Side-chain substitutions in a minibinder against LptA

The target is LptA, the periplasmic lipopolysaccharide transport protein of Acinetobacter larvae. Its site consists mainly of beta strands, with adjoining loops and a short helical segment.

Target sequence: MMAMLCSHSYAAKVDPDFQQAIHIQAEYANVNLDQGGGKISGQFIATQGSMQIMAEQVDLRQQPDKSLDHLIATGHPVKFKKTNYQNGEHLNGSAQHIDYNAKTLVLTLTGQAHLSSDQGRDMRAHQIVYALTSGEIEAKTVQIIIPPSKQQHSIPLRP

The starting binder has 84 residues and meets this site with its fourth strand and its helix: SEKRAWTFRIGDFTAEVEVELKDRKGDKSRYRMRLVLSSSKHEVELDVTVELPADGSEKNLEKVALFLIRFLISLMEAAEAAAQ

The predicted pose of the binder on its target:
């Protein structure tokens, strides 16, 4: 029973990035005391071990419970780096927006999203979702819908 | 123009904050704010310029600091949960 209470954190490879100090570099912070939001800007760089996010601006979205679990980075582009210690893959990402959800440990790259690596990965999509704990990466593209062939303008084959 | 400092204890975290007036620009005052959040396992530092209305008070600086500290706590809690 005690092992089941420890959940799936029993995985063989612990990600050492999350054991490292968090370092944040930026020039400015603006906090809206009336509305409870904030922005950090001026060459924002956040680093934890191999994980790095580089942006022009980060919006701090306060949730209804007053938590600040989301880091919304924007830039031209926002850049991301991380070593996937499950397989040694060195990831490089870019997008117009990166949403880091600190509660779920999910990165969402949106807007001309690109994720590449030293192991041949090269993903390009409107949106790429990276779950940091599982290592799962999923591309989501703009769906192009081809009209159905059952349109009422059928073309006679003969005479 | 003077330096101000706070120490906050929030759960298992300790936050040390230093603030110093840098200058006045138009109807705003600019302050250097250095925040160091620590726990038994982790430490994070944020060193930024913050702007407040020129008639801002020490209470408003404290509110800004606490907002930024809650952001740092959210990051550190995520890291501690992921490290388990």
């Amino acid at each position: 029973m005690m092992a089941m209470l420890c959940s799936h954190s029993y995985a063989a490879k612990v990600d050492p990035d999350f054991q490292q100090a968090i370092h944040i570099q930026a020039e400015y912070a603006n906090v809206n005391l009336d509305q409870g939001g904030g922005k950090i800007s001026g060459q924002f760089i956040a680093t934890q071990g191999s994980m790095q996010i580089m942006a022009e601006q980060v919006d701090l979205r306060q949730q209804p419970d007053k938590s600040l679990d989301h880091l919304i980075a924007t830039g031209h582009p926002v850049k991301f780096k991380k070593t996937n210690y499950q397989n040694g893959e060195h990831l490089n990402g870019s997008a117009q927006h990166i949403d880091y959800n600190a509660k779920t440990l999910v990165l969402t790259l949106t807007g001309q999203a690109h994720l590449s690596s030293d192991q041949g990965r090269d993903m390009r999509a409107h949106q790429i979702v990276y779950a940091l704990t599982s290592g799962e990466i999923e591309a989501k593209t703009v769906q192009i819908i081809i009209p159905p062939s059952k349109q009422q303008h059928s073309i006679p084959l003969r005479p | 123009s003077e330096k101000r400092a706070w120490t906050f204890r929030i759960g298992d975290f300790t936050a040390e904050v230093e603030v110093e007036l840098k200058d006045r620009k138009g109807d705003k005052s600019r302050y250097r704010m250095r925040l160091v959040l620590s726990s038994s396992k982790h430490e994070v530092e944020l060193d930024v310029t913050v702007e407040l209305p020129a008639d801002g008070s020490e209470k408003n600086l404290e509110k800004v600091a606490l907002f930024l500290i809650r952001f740092l706590i959210s990051l550190m809690e995520a890291a501690e949960a992921a490290a388990q």

All structures and binding outcomes here are computed predictions, and none comes from an assay. Each mutant is built from, and compared with, the best design so far, called the baseline.

Glu43→Met/Ala82→Val/Gln84→Glu probably impairs binding. Met43 forms a backbone hydrogen bond with target Ile22, and Val82 reaches target Leu105 as well as Phe18. Position 84 has no lasting contact either way. Binder Ala83 loses target Phe18, which may offset the additions.

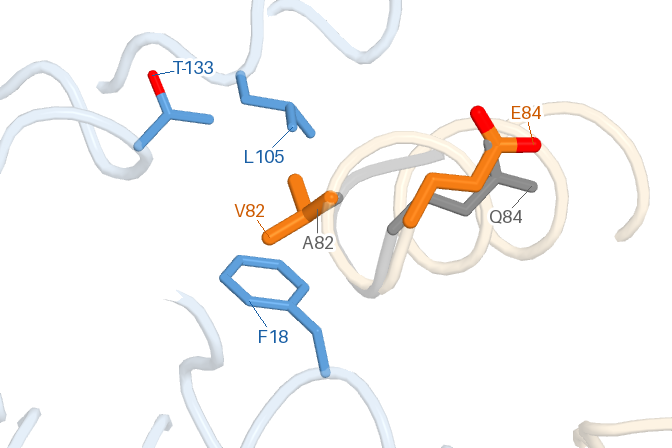
Ala82→Val and Gln84→Glu near target Phe18 and Leu105, with old side chains gray, new ones orange and target residues blue. Dashes in these pictures mark polar contacts in a single prediction; a bond that most other predictions lack is treated as absent in the text.

In the Phe67→Tyr/Arg70→Trp/Leu72→Asn mutant, the binder's predicted hold is much weaker. Trp70 rests on target Leu68, but Tyr67 gives up the phenylalanine's contacts with that leucine and Gly38. Asn72 also puts a polar amide near hydrophobic target Ile24, a possible further cost.

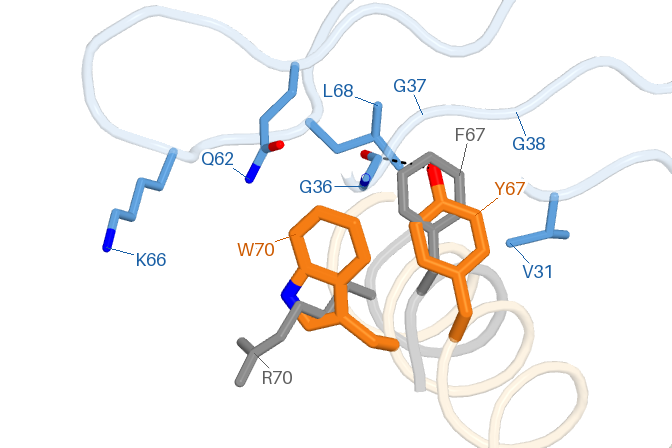
Phe67→Tyr and Arg70→Trp with target Val31, Gly38 and Leu68.

The computed outcome for Glu51→Phe/Val64→Pro/Ala83→Glu is a loss. Phe51 gains target Tyr28, while position 83 trades target Phe18 for Gln19. Binder positions 60 and 64 both lose target Leu33, perhaps because proline, lacking a backbone hydrogen-bond donor, distorts the helix.

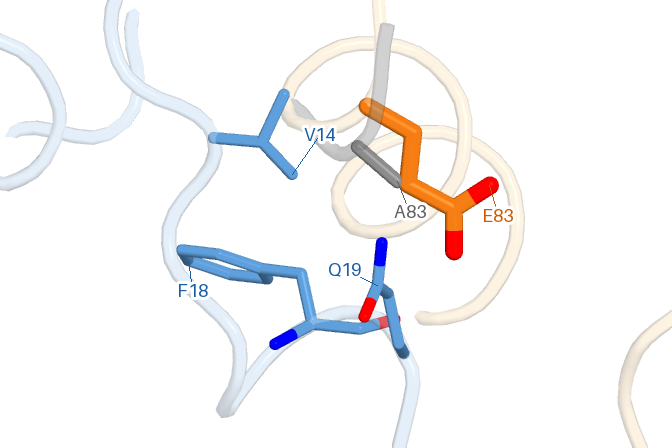
Ala83→Glu beside target Phe18 and Gln19.

The binder bearing Glu45→Asp/Glu51→Asp/Asn60→Thr/Phe71→Leu is predicted to fall far short of the baseline. Asp45 pairs its backbone with target Ile22 and Ile24, but Thr60 leaves target Leu33. The leucine at binder position 71 misses target Ile24, Ile40 and Leu71, which the ring reached. Lost packing may outweigh the added pairing.

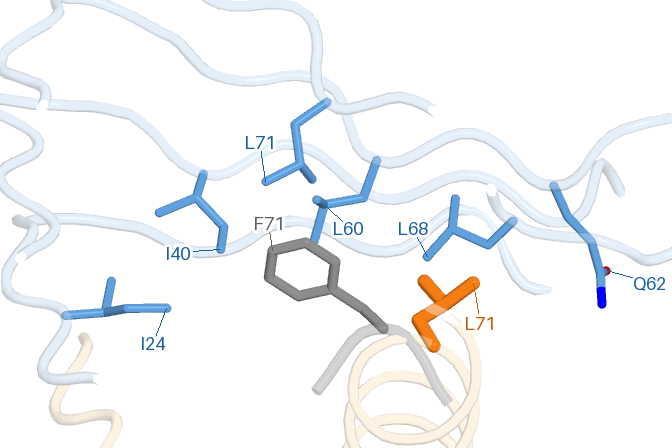
Phe71→Leu among target Ile24, Ile40, Leu60 and Leu68.

Val50→Pro/Glu51→Arg/Phe71→Ala/Leu75→Val is expected to impair binding. Arg51 gains target Tyr28, Ala29 and Asn30, and Val75 meets target Leu71. However, Pro50 only grazes target Ala29, and Ala71 retains just target Leu68. Proline in a strand and a shrunken helix side chain are both plausible liabilities.

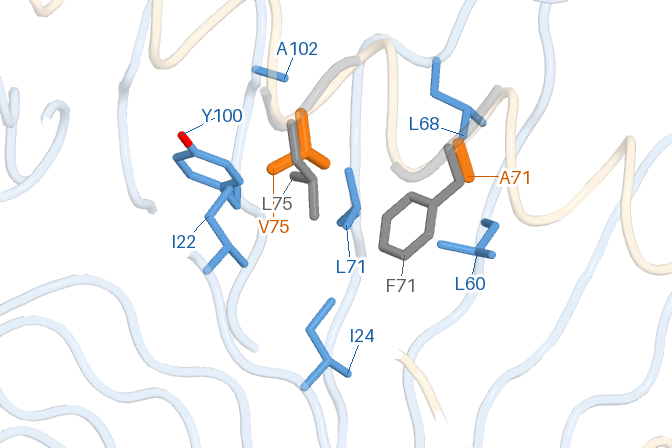
Phe71→Ala and Leu75→Val with target Leu60, Leu68 and Leu71.

In the Val44→Met/Leu46→Glu/Leu72→Ile mutant, the modelled hold is far weaker. No reliable bound arrangement emerges, so the new contacts are unknown. Val44 and Leu46 cover target Ile24 in the baseline, and burying a glutamate's charge there would probably be costly.

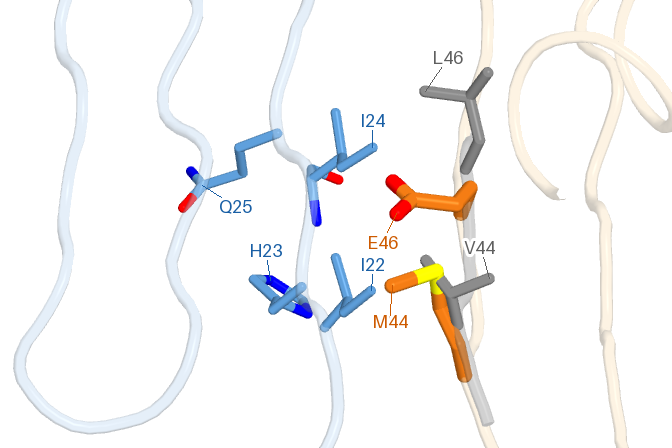
Leu46→Glu and Val44→Met overlaid on the baseline's pose, beside target Ile22 and Ile24.

For Glu43→Leu/Leu75→Met/Ala83→Val, the predicted outcome is a loss. Each gains packing: Leu43 on target Ala21, Met75 around target Tyr100 and Ala102, and Val83 on target Leu105. Binder valines 44, 48 and 50 shed some contacts, but the balance does not clearly explain the result.

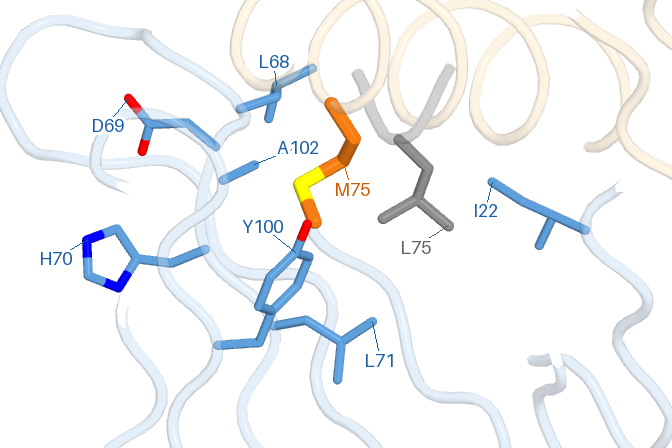
Leu75→Met near target Asp69, His70, Tyr100 and Ala102.

The binder bearing Thr49→Asn/Phe67→Tyr/Phe71→Ile/Ala83→Gln is predicted to outperform the starting design, and becomes the baseline. Asn49 keeps the strand pairing and adds a hydrogen bond to the backbone of target Glu27. Tyr67 preserves much of the ring's packing while bonding to target Gln62 and the Gly38 backbone. Ile71 has a shorter reach than phenylalanine, lying against target Leu60, Gln62 and Leu68. Gln83 bonds to the backbone of target Phe18 and touches Gln19. Binder Glu45 also gains bonds to target Ile22, His23 and Ile24.

Polar groups that find partners while retaining packing may explain the gain, though no single substitution can take the credit. Tyr67 appeared earlier in a much poorer mutant without these bonds, so context seems to matter.

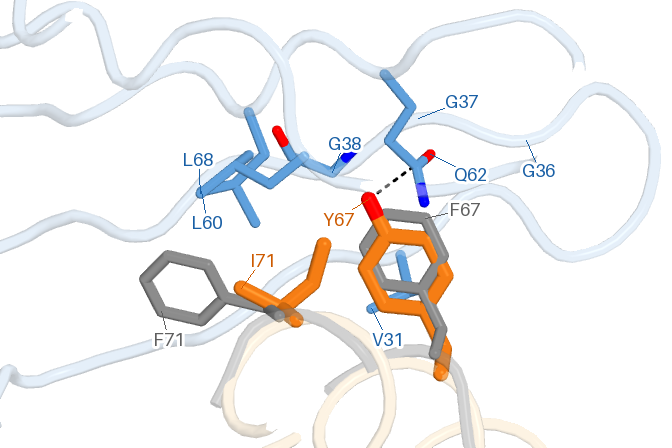
Phe67→Tyr and Phe71→Ile with target Gly38, Leu60, Gln62 and Leu68.

Thr14→Ile/Ser74→Thr/Met76→Ala/Ala78→Gly is a probable wash for predicted binding, and the baseline stays. Positions 14 and 76 make no steady contact, and 78 remains marginal. Thr74 loses serine's bond to target Leu68, and binder Tyr67 its bond to target Gln62. New contacts, including a bond from binder Arg70 to target Lys66, may compensate.

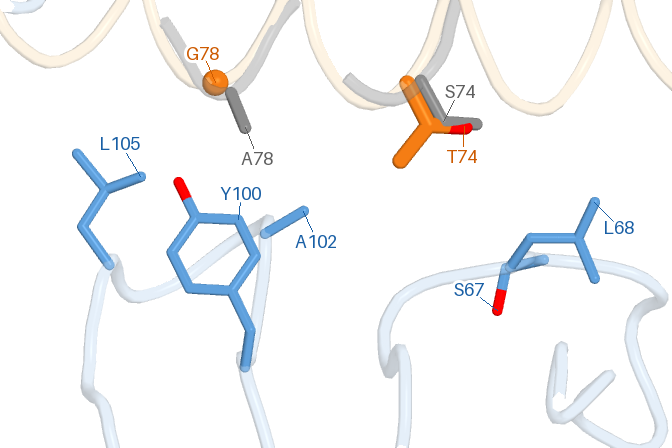
Ser74→Thr and Ala78→Gly near target Leu68 and Ala102.

In the Glu51→Trp/Val64→Ser/Ala78→Ile/Gln83→Asn mutant, the computed hold is much weaker. Trp51 and Ile78 settle against target Tyr28 and Ala102, respectively. Yet small, polar Ser64 surrenders packing on target Val31 and Leu33, and Asn83, a methylene shorter than glutamine, loses the bond to target Phe18. These losses may dominate.

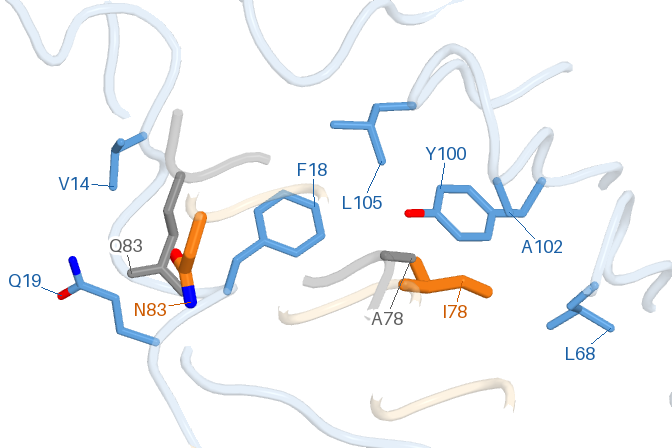
Gln83→Asn and Ala78→Ile with target Phe18, Gln19 and Ala102.

The predicted outcome for Arg30→Lys/Glu51→Asp/Ile71→Gln/Ala82→Arg is a large loss. Packing on target Tyr28 passes from position 30 to 51, and Arg82 exchanges target Phe18 for Leu105. Gln71 only brushes target Leu60, Gln62 and Leu68, suggesting that an amide suits this largely nonpolar patch less well than isoleucine.

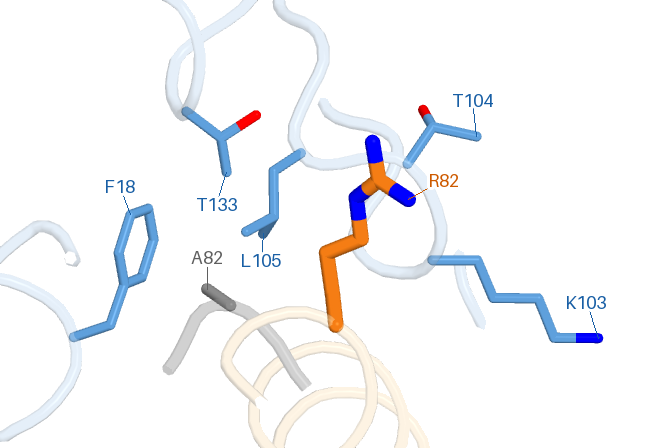
Ala82→Arg beside target Phe18 and Leu105.

The binder bearing Asp47→His/Tyr67→Thr/Leu68→His/Ser74→Arg is predicted to underperform the baseline badly, and cannot be placed on the target with confidence. Removing the ring that covers target Val31 and the leucine against target Ala29 could undermine the helix's grip, but there are no new contacts to check this against.

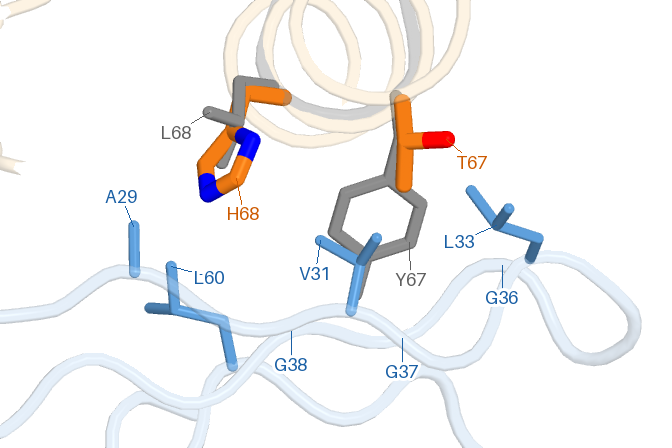
Tyr67→Thr and Leu68→His with target Ala29, Val31 and Gly38.

Asp47→Ile/Arg70→Asn/Ala79→Ser is predicted to improve binding, and all three substitutions enter the baseline. Ile47 keeps the backbone bonds to target Ile24 and Ala26, and its branched side chain generally favors a strand more than aspartate does. Asn70 replaces packing on target Lys66 with a bond to its backbone, also removing a positive charge near that lysine. Ser79 trades packing on target Phe18 for a bond to Gln48. Any of these could contribute.

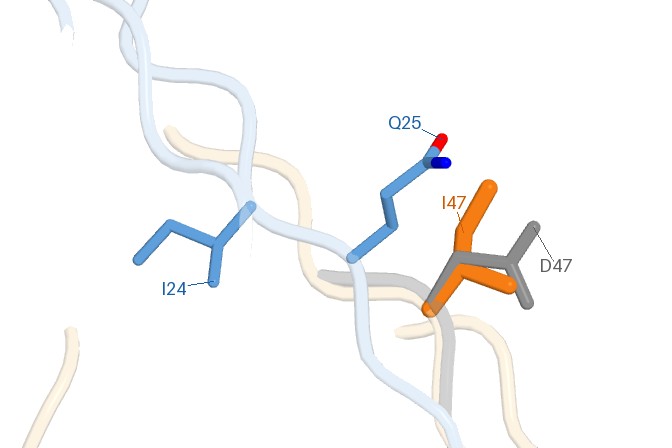
Asp47→Ile alongside target Ile24 and Gln25.

In the Leu46→Ala/Ile47→Val/Ala78→Leu/Ala82→Glu mutant, the expected hold is far weaker. Ala46 scarcely reaches target Ile24, and Val47 loses the backbone bond to target Ala26. Leu78 and Glu82 add packing around target Leu105, apparently too little to repay a loosened strand.

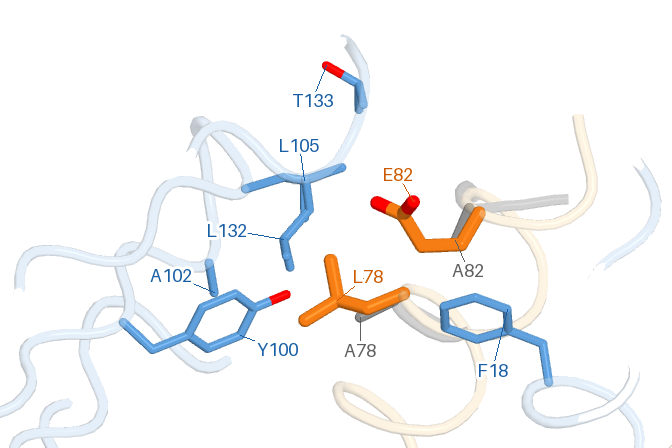
Ala82→Glu and Ala78→Leu near target Phe18, Tyr100 and Leu105.

For Glu43→Ala/Val44→Glu/Leu46→Gln/Asn70→Ser, the computed outcome is a large loss. Glu44 and Gln46 bond to the target backbone instead of packing against its Ile22 and Ile24. The binder shifts, and its positions 43, 45 and 70 lose their hydrogen bonds. The new polar side chains may compete with regular strand pairing.

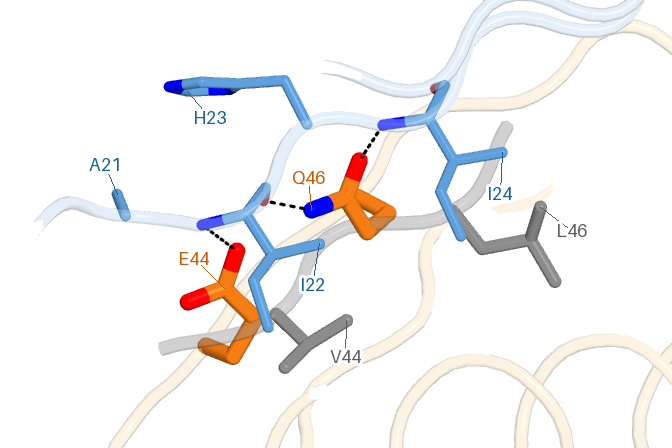
Leu46→Gln and Val44→Glu with target Ile22, His23 and Ile24.

The binder bearing Leu46→Met/Glu51→Asp/Asn60→Tyr/Lys63→Gln is predicted to perform like the baseline, which is kept. Met46, still hydrophobic, covers target Ile24 and reaches Ile40. Asp51 stays on target Tyr28, and Tyr60 and Gln63 on target Leu33. Packing lost at binder positions 48, 64 and 68 may cancel any benefit.

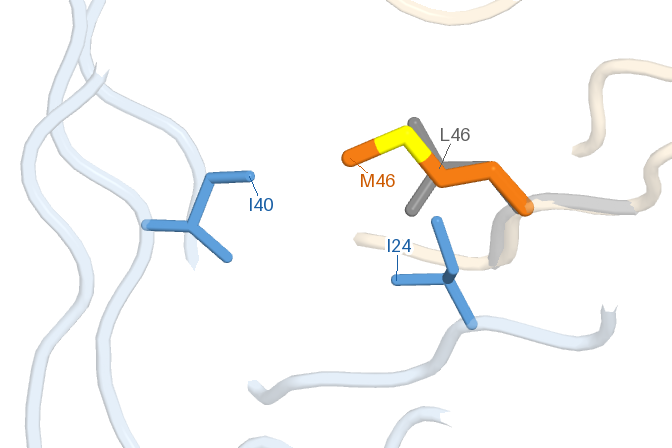
Leu46→Met beside target Ile24 and Ile40.

The best design by prediction carries Asp47→Ile/Thr49→Asn/Phe67→Tyr/Arg70→Asn/Phe71→Ile/Ala79→Ser/Ala83→Gln, and its interface is modelled with confidence: SEKRAWTFRIGDFTAEVEVELKDRKGDKSRYRMRLVLSSSKHEVELIVNVELPADGSEKNLEKVALYLINILISLMEASEAAQQ

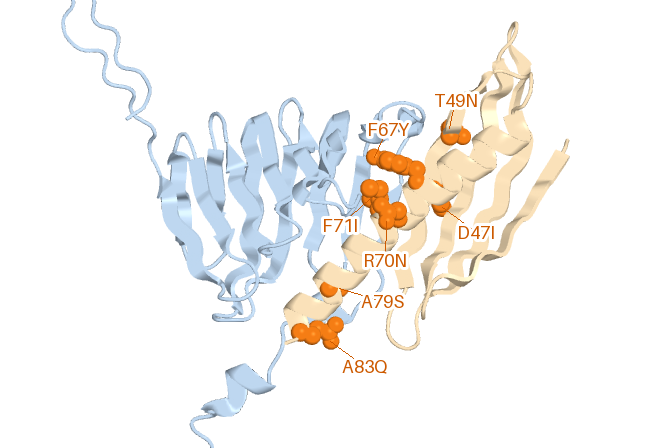
The final complex, with the target pale blue, the binder pale orange and side chains that differ from the start as orange spheres.

The predictions favor a binder whose residues 43 to 49 pair, backbone to backbone, with the target strand from Ile22 to Ala29. That binder strand does best with hydrophobic side chains over target Ile22 and Ile24: valine at 44 and leucine or methionine at 46. Along the binder helix, the favored combination is Val64 against target Val31 and Leu33, Tyr67 over target Gly37 and Gly38, and Ile71 against target Leu60 and Leu68. Around this core, neutral polar side chains at binder positions 49, 70, 79 and 83 accompany added hydrogen bonds.

Because substitutions came in groups, these preferences remain inferences. The predictions argue against polar or charged replacements in the hydrophobic contacts, proline in the contacting strand or helix, and extra bulk at the rim that comes at the expense of strand pairing or central packing.